# Shaping a minibinder against a glyoxalase-like domain

An aspartate on a short helix, ringed by basic side chains from the binder, is the most distinctive residue of this site on a glyoxalase-like domain-containing protein from Actinomycetes. Around it lie further acidic residues, aromatic rings and loops bearing leucine and isoleucine. All structures here are modeled, and every effect on binding is a prediction drawn from them, not a measurement.

Target sequence: MSVRYQLVIDCTDPDRQARFWAAALGYELAPPPAGFATWNDYYRDLGLPEEDLIDGADRISDPLGGGPAIWFNVVTEPKAVKNRLHIDIHASGERSDPLEIRKQRVDAEARRLASLGATITVVMCQEGLDHYAVGMKDPEGNEFDIN

Starting minibinder, 68 residues: QRSRAEKLFRRRAAMLAAEALERARGSGMTPEQLAEDVLRENPELARQSPDAFEILVEFLRYLIRKRQ

This is the structural model for those sequences.
Amino acid sequence: MSVRYQLVIDCTDPDRQARFWAAALGYELAPPPAGFATWNDYYRDLGLPEEDLIDGADRISDPLGGGPAIWFNVVTEPKAVKNRLHIDIHASGERSDPLEIRKQRVDAEARRLASLGATITVVMCQEGLDHYAVGMKDPEGNEFDIN
Amino acid sequence: QRSRAEKLFRRRAAMLAAEALERARGSGMTPEQLAEDVLRENPELARQSPDAFEILVEFLRYLIRKRQ
Repeated sequence: MSVRYQLVIDCTDPDRQARFWAAALGYELAPPPAGFATWNDYYRDLGLPEEDLIDGADRISDPLGGGPAIWFNVVTEPKAVKNRLHIDIHASGERSDPLEIRKQRVDAEARRLASLGATITVVMCQEGLDHYAVGMKDPEGNEFDIN
Repeated sequence: QRSRAEKLFRRRAAMLAAEALERARGSGMTPEQLAEDVLRENPELARQSPDAFEILVEFLRYLIRKRQ
């Protein structure tokens, strides 16, 4: 029996990070709890005054229900050192597909994410190995791979 | 006027307070005891705001009154 979990990612701009990672993972911005039309309706119910309400997302979820929810927790410190946890996005498809096709899928996904604010940092391709990946950084410099 | 970061902090504090109150249903814990538990489980809150305890107690007192 496995346990359920949620991923928490510290960041300085939760709305931008939530929107980037939703697009990257095929996730959606998380809906408010049942019974509330908006997240701000929920926060009003918890006691936040109108002057403290803000726009912007900070939670994303898998619309298919298979992956963990992700919450973007605001912190004041920017990223300074390499991540100790790493997301790998699988874009290559079936291992039995030709390497050139897998490379094309990985490159297409890397270009898509770069257009959304990520940065390509390294191409991982070694002659003689059946392996291709692209290293990237998200909009706040967190490392992740496309493979 | 509070900054965006302070508003996001208060939003998170309100959610954590509500969750702590729900988990402690029937326990008889005071708002102060619940706030201490939230800070123990979420140590980054005290680092992010020197008023974290007081903010949590405010939300817990509100939520307890609302349920009565």

The binder engages mainly through helices 1 and 4. Its Arg2, Lys7 and Arg10 surround that aspartate, target Asp52, while the rest of helix 1 reaches target Ile54, Asp58, Tyr43 and Trp71. Helix 4 lies along target Asp45 to Leu48. Each variant is built on and compared with the reference, the best design so far. Mutations always refer to the binder.

## 1. Arg12Met + Ala14Ile

With Arg12Met + Ala14Ile, the binder's predicted hold on the target loosens. Met12 rests on target Trp71 as the arginine did, and Ile14 keeps the alanine's contact with target Leu46 while adding Gly47 and Leu48. The contacts do not explain the decline.

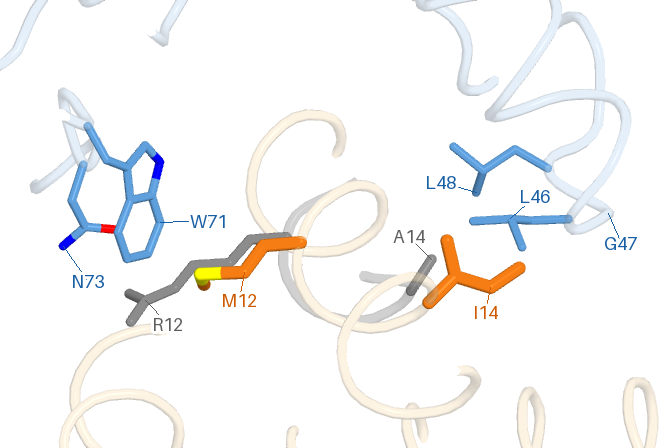
Ala14Ile and Arg12Met beside target Leu46, Gly47, Leu48 and Trp71, with old side chains gray, new ones orange and target residues blue. Only one of the repeated predictions is pictured each time, with dashes for its possible hydrogen bonds; the text goes by what most predictions agree on, which may be fewer bonds.

## 2. Arg11Gln + Ser49Asn

The Arg11Gln + Ser49Asn variant is expected to associate less readily than the reference. Arg11 lies against target Tyr43 and Ile54 and forms a salt bridge with Asp58. Neutral Gln11 keeps Tyr43 but turns to Leu48 and the Asp52 backbone. Binder position 49 makes no lasting contact either way, so the lost charge pair is the likelier cause.

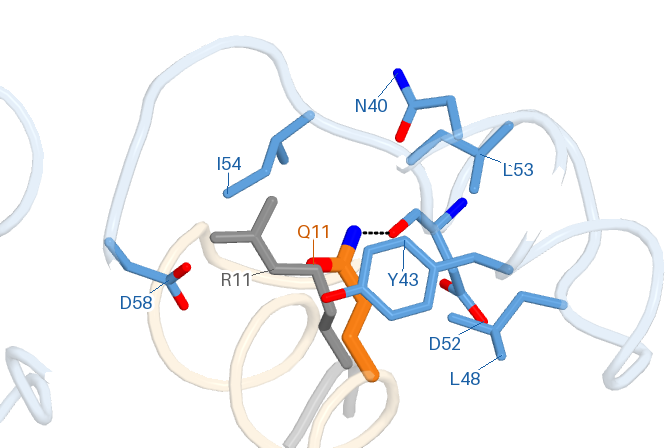
Arg11Gln with target Tyr43, Leu48, Asp52, Ile54 and Asp58.

## 3. Leu8Glu + Leu63Val

The model says Leu8Glu + Leu63Val leaves the interface about as strong as before. Glu8 retains the leucine's contacts with target Pro14, Ile54 and Val74, and Val63 still meets target Leu46. The glutamate brings a like charge near target Asp58, a cost perhaps offset by a new hydrogen bond from binder Arg11 to the target Gly56 backbone.

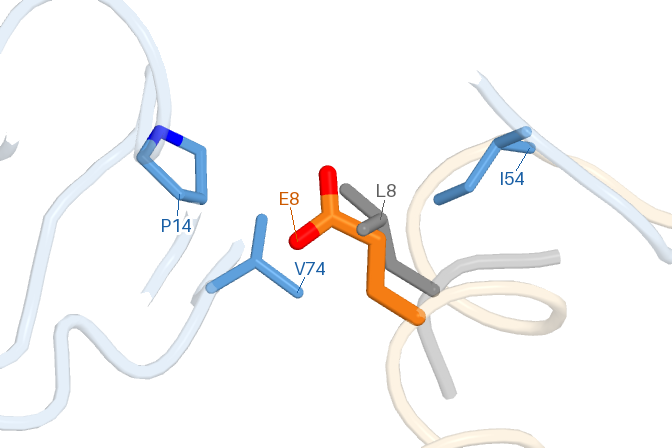
Leu8Glu with target Pro14, Ile54 and Val74.

## 4. Leu8Tyr + Met15Phe

In the computational screen, Leu8Tyr + Met15Phe is predicted to strengthen binding. Tyr8 covers the same nonpolar patch as the leucine and extends to target Gly56 and Asp58. Phe15 keeps target Tyr42 and Arg59, giving up Tyr43 for Trp39 and Trp71. Binder Arg11 also bonds to the Gly56 backbone. Either ring may help by burying more surface, and both carry forward in the new reference.

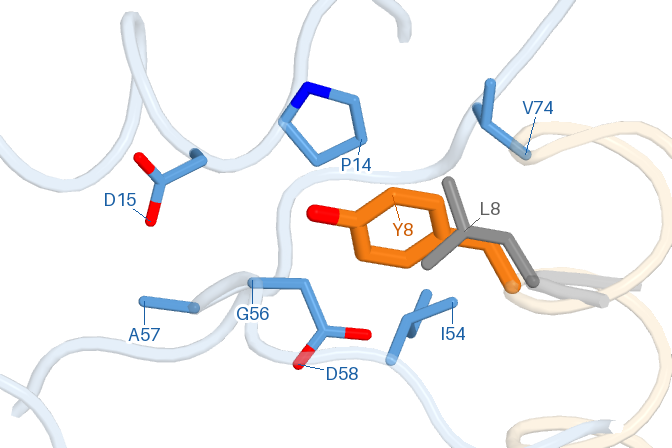
Leu8Tyr with target Pro14, Ile54, Gly56, Asp58 and Val74.

## 5. Glu44Arg + Tyr62His

Glu44Arg + Tyr62His slackens the modeled grip on the target. Arg44 forms a salt bridge with target Asp10, where the glutamate had no stable partner. His62 keeps the tyrosine's contacts with target Leu46 and Gly47 and adds a hydrogen bond to the Asp45 backbone. These apparent gains leave the result unexplained.

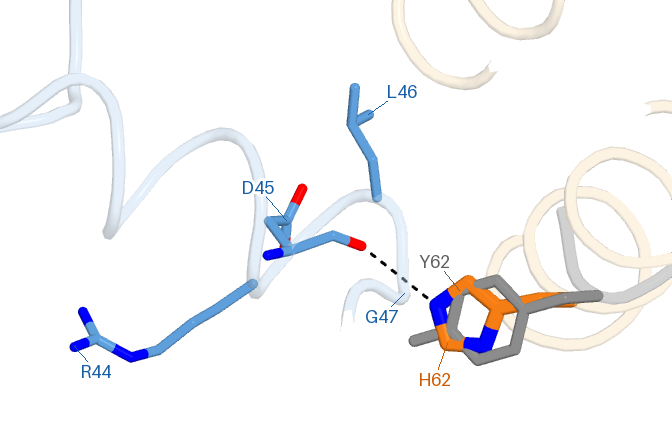
Tyr62His with target Arg44, Asp45, Leu46 and Gly47.

## 6. Phe59Ala + Lys66Pro

Carrying Phe59Ala + Lys66Pro, the binder is predicted to engage less readily. Ala59 loses the ring's contact with target Leu48, and Pro66 loses the lysine's salt bridge and backbone hydrogen bond to target Asp45. Proline may also distort the end of helix 4. Binder Arg67 picks up Asp45, but binder Arg10 loses its salt bridge to Asp52.

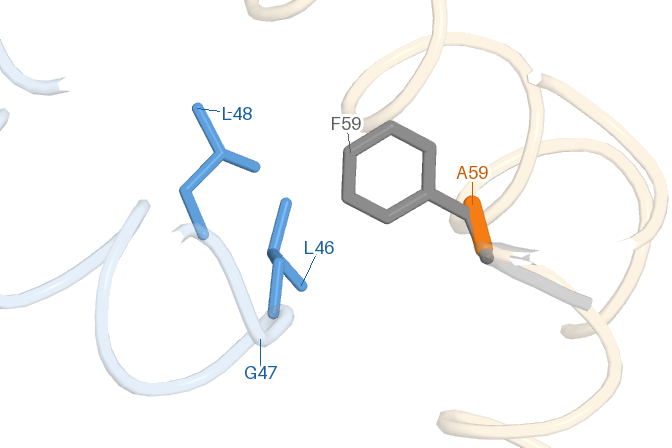
Phe59Ala with target Leu46, Gly47 and Leu48.

## 7. Arg10Asn + Arg11Gln

According to the model, Arg10Asn + Arg11Gln weakens the interface. Asn10 replaces a salt bridge to target Asp52 with a hydrogen bond. Gln11 again bonds to the Asp52 backbone, giving up the arginine's links to target Asp58 and Gly56. Neutral amides seem poor substitutes for positive charge on this acidic stretch.

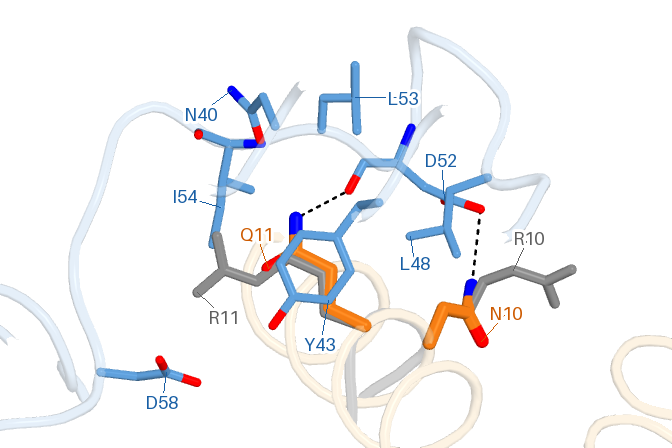
Arg11Gln and Arg10Asn with target Tyr43, Asp52, Ile54 and Asp58.

## 8. Arg12Gly + Lys66Arg

Arg12Gly + Lys66Arg is predicted to leave binding essentially unchanged. Gly12 only grazes target Trp71 and loses the arginine's hydrogen bond to Asn73. Arg66 preserves the lysine's salt bridge and backbone bond to target Asp45, and lies against that residue too. Position 12 appears not to need a long side chain, though gains in helix 4 could mask a loss.

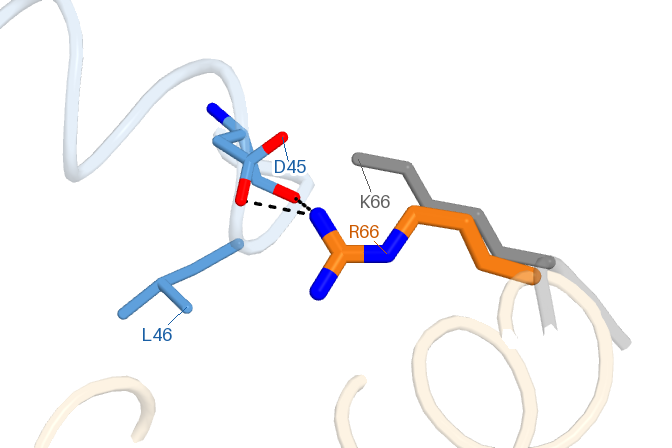
Lys66Arg with target Asp45 and Leu46.

## 9. Arg12Asn + Phe15Met

With Arg12Asn + Phe15Met, the computed hold on the target tightens. Asn12 stays on target Trp71 without the bond to Asn73. The restored Met15 trades Trp71 for Tyr43 while keeping target Trp39, Tyr42 and Arg59. Binder Tyr8 now bonds to the target Ala57 backbone, and binder Phe59 regains Gly47. Smaller side chains may let helix 1 settle better, though neither mutation is isolated. This variant becomes the reference.

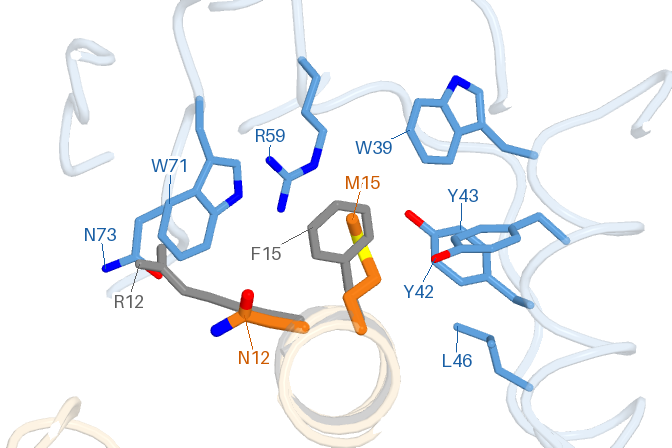
Phe15Met and Arg12Asn with target Trp39, Tyr42, Tyr43, Arg59 and Trp71.

## 10. Arg11Ile + Phe59Ala

The Arg11Ile + Phe59Ala variant is expected to associate far less readily. Ile11 touches target Tyr43, Leu48 and Ile54, but cannot pair with Asp58 or bond to Gly56. Ala59 leaves target Gly47 and Leu48, and binder Lys7 and Tyr8 lose their bonds to the target backbone. Weakening both helices at once plausibly explains the size of the drop.

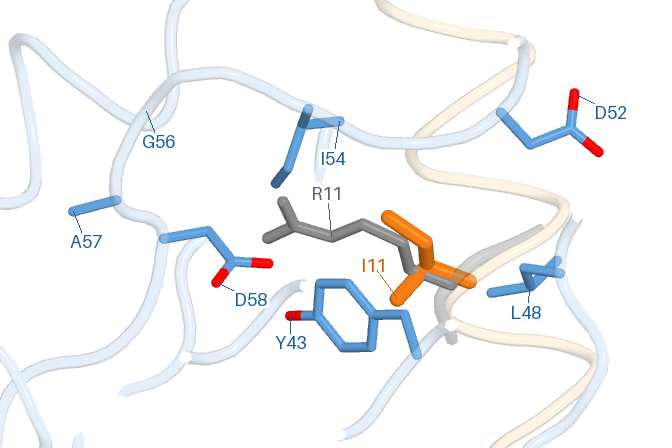
Arg11Ile with target Tyr43, Leu48, Ile54, Gly56 and Asp58.

## 11. Tyr8Leu + Tyr62Phe

The model has Tyr8Leu + Tyr62Phe weakening the interface sharply. Leu8 keeps target Pro14, Ile54 and Val74 but no longer reaches Gly56, Ala57 or Asp58, and binder Arg11 loses its Gly56 bond. Phe62 stays on target Leu46 and Gly47 without the tyrosine's bond to the Asp45 backbone. Nonpolar packing alone seems insufficient to replace these tyrosines.

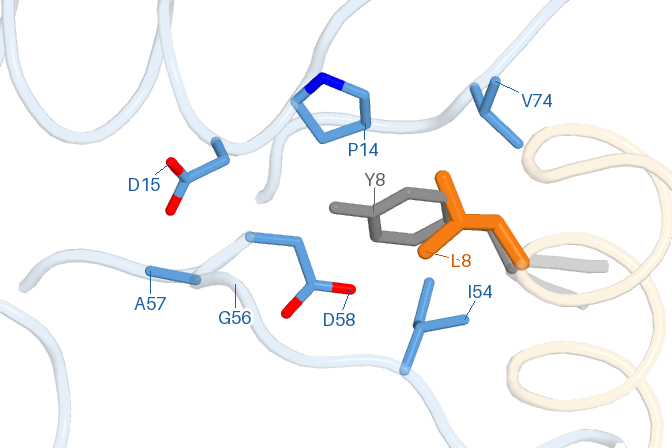
Tyr8Leu with target Pro14, Ile54, Gly56, Ala57, Asp58 and Val74.

## 12. Asn12His + Met15Asp

The screen predicts about the same binding for Asn12His + Met15Asp. His12 takes over the contact with target Trp71. Asp15 gives up much of the methionine's packing, but hydrogen bonds to target Tyr42 and Tyr43 and forms a salt bridge with target Arg59. Tyrosine hydroxyls and an arginine apparently let this pocket accept an acid as well as a nonpolar group.

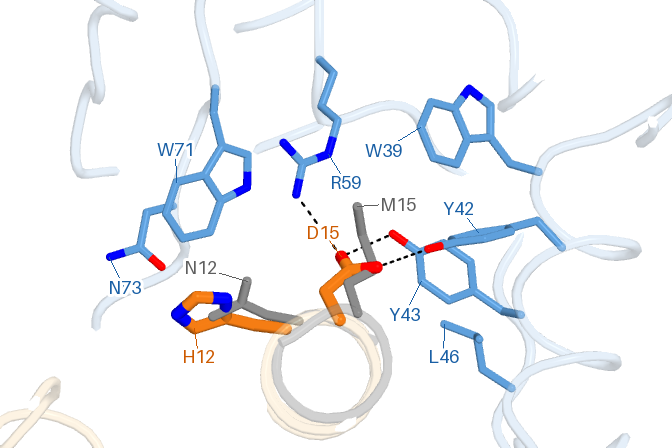
Met15Asp and Asn12His with target Trp39, Tyr42, Tyr43, Arg59 and Trp71.

## 13. Arg11Tyr + Asn12Met

With Arg11Tyr + Asn12Met, the predicted hold loosens greatly. Tyr11 spreads over target Tyr43, Leu48, Leu53 and Ile54 and bonds to Asn40 and the Ile54 backbone, but the links to Asp58 and Gly56 disappear. Met12 remains on target Trp71. Broader contact at position 11 does not seem to make up for the charge, although the methionine may share the blame.

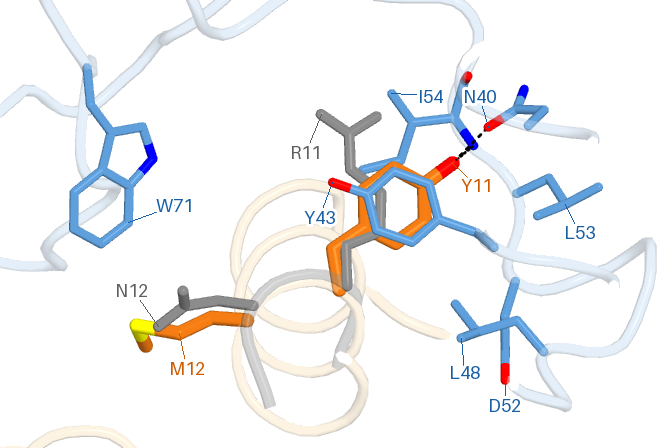
Arg11Tyr and Asn12Met with target Asn40, Tyr43, Leu48, Leu53, Ile54 and Trp71.

## 14. Ala14Asp + Lys66Ala

A binder with Ala14Asp + Lys66Ala is computed to associate much less readily. Asp14 shifts from target Leu46 to Leu48 and places a negative charge near Asp52, while binder Arg2 and Lys7 lose their packing against that aspartate. Ala66 forfeits the lysine's links to target Asp45. Repulsion and a lost salt bridge probably add together.

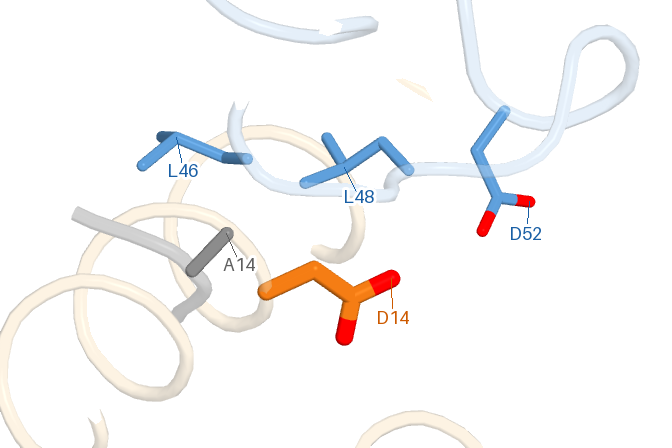
Ala14Asp with target Leu46, Leu48 and Asp52.

## 15. Tyr8Leu + Arg11Gln

In the model, Tyr8Leu + Arg11Gln weakens the interface severely. Leu8 retreats to target Pro14, Ile54 and Val74, and Gln11 turns toward Leu48 and the Asp52 backbone. Neither now holds the target loop from Gly56 to Asp58, which suggests that this loop is a central anchor.

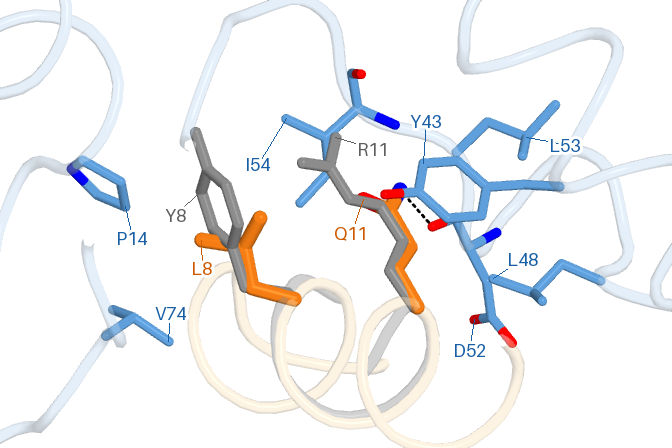
Tyr8Leu and Arg11Gln with target Pro14, Tyr43, Leu48, Asp52, Ile54 and Val74.

## 16. Lys7Arg + Tyr8Phe

Lys7Arg + Tyr8Phe is predicted to weaken binding. Arg7 stays against target Asp52 and Ile54 but lacks the lysine's bond to the Glu51 backbone. Phe8 reproduces the tyrosine's packing and, having no hydroxyl, drops the bond to the target Ala57 backbone. Either missing hydrogen bond could account for the decline.

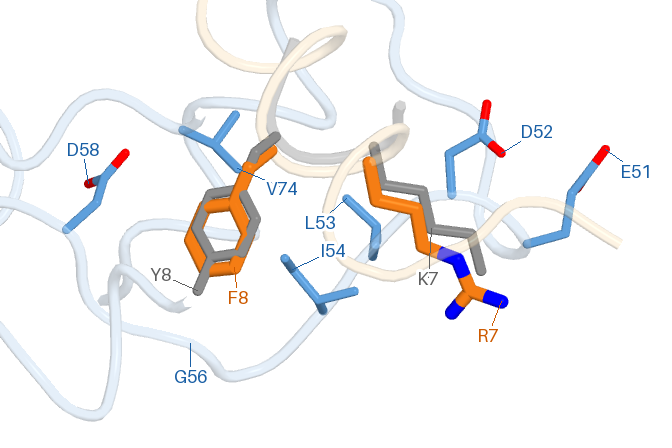
Tyr8Phe and Lys7Arg with target Glu51, Asp52, Ile54, Gly56, Asp58 and Val74.

## 17. Tyr8Leu + Glu36Arg

Under Tyr8Leu + Glu36Arg, the modeled grip eases. Leu8 retains only target Ile54 and Val74, losing Pro14 and the Gly56 to Asp58 loop. Binder position 36, in helix 2, has no persistent target contact before or after. The loss therefore points most plausibly to the tyrosine, although an indirect effect of Arg36 remains possible.

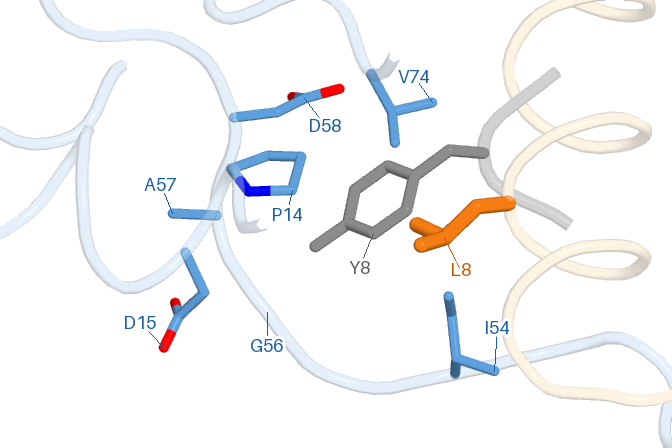
Tyr8Leu with target Pro14, Ile54, Gly56, Ala57, Asp58 and Val74.

## 18. Ala5Met + Tyr8His

The Ala5Met + Tyr8His variant is expected to bind less readily than the reference. Met5 extends the alanine's contact with target Val74 to Val75 and Thr76. His8 touches only target Ile54 and Val74, and binder Arg11 loses its bond to Gly56. The shorter ring probably cannot span the surface that tyrosine covers.

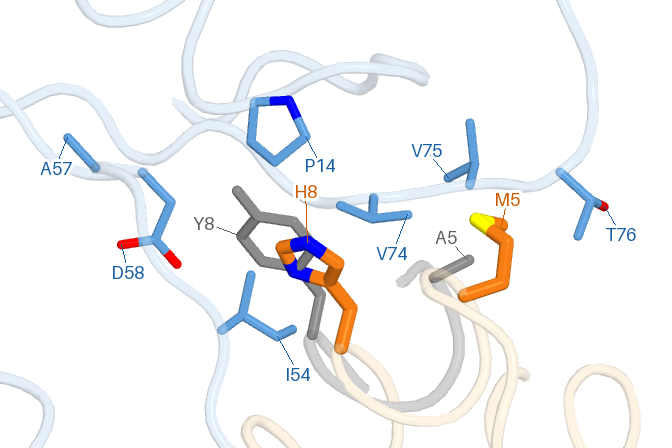
Tyr8His and Ala5Met with target Pro14, Ile54, Asp58, Val74, Val75 and Thr76.

## The final design

The best design is variant 9, which differs from the start by Leu8Tyr + Arg12Asn. It is predicted to bind far better than the start, and its interface is modeled with confidence.

Final sequence: QRSRAEKYFRRNAAMLAAEALERARGSGMTPEQLAEDVLRENPELARQSPDAFEILVEFLRYLIRKRQ

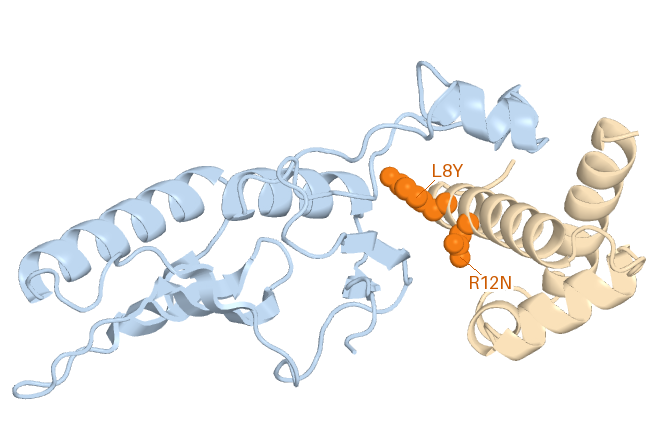
The whole final complex, with the target pale blue, the binder pale orange and the side chains that differ from the start as orange spheres.

## What this target wants

The predictions favor an interface built around binder Tyr8 and Arg11. The tyrosine covers target Pro14, Ile54 and Val74 and bonds to the Ala57 backbone, while the arginine pairs with Asp58 and bonds to Gly56. Once both are present, every variant replacing either fares worse, though always alongside another mutation.

They also favor basic residues around target Asp52, lysine or arginine at binder position 66 facing Asp45, and Phe59 and Tyr62 over the target's Leu46 to Leu48 stretch. Binder positions 12 and 15 look more permissive: asparagine or histidine can sit on target Trp71, and methionine or aspartate can face target Tyr42, Tyr43 and Arg59.

The modeled results argue against enlarging or acidifying Ala14, stripping helix 4 of its contacting side chains, and trading the charge at position 11 for extra surface contact.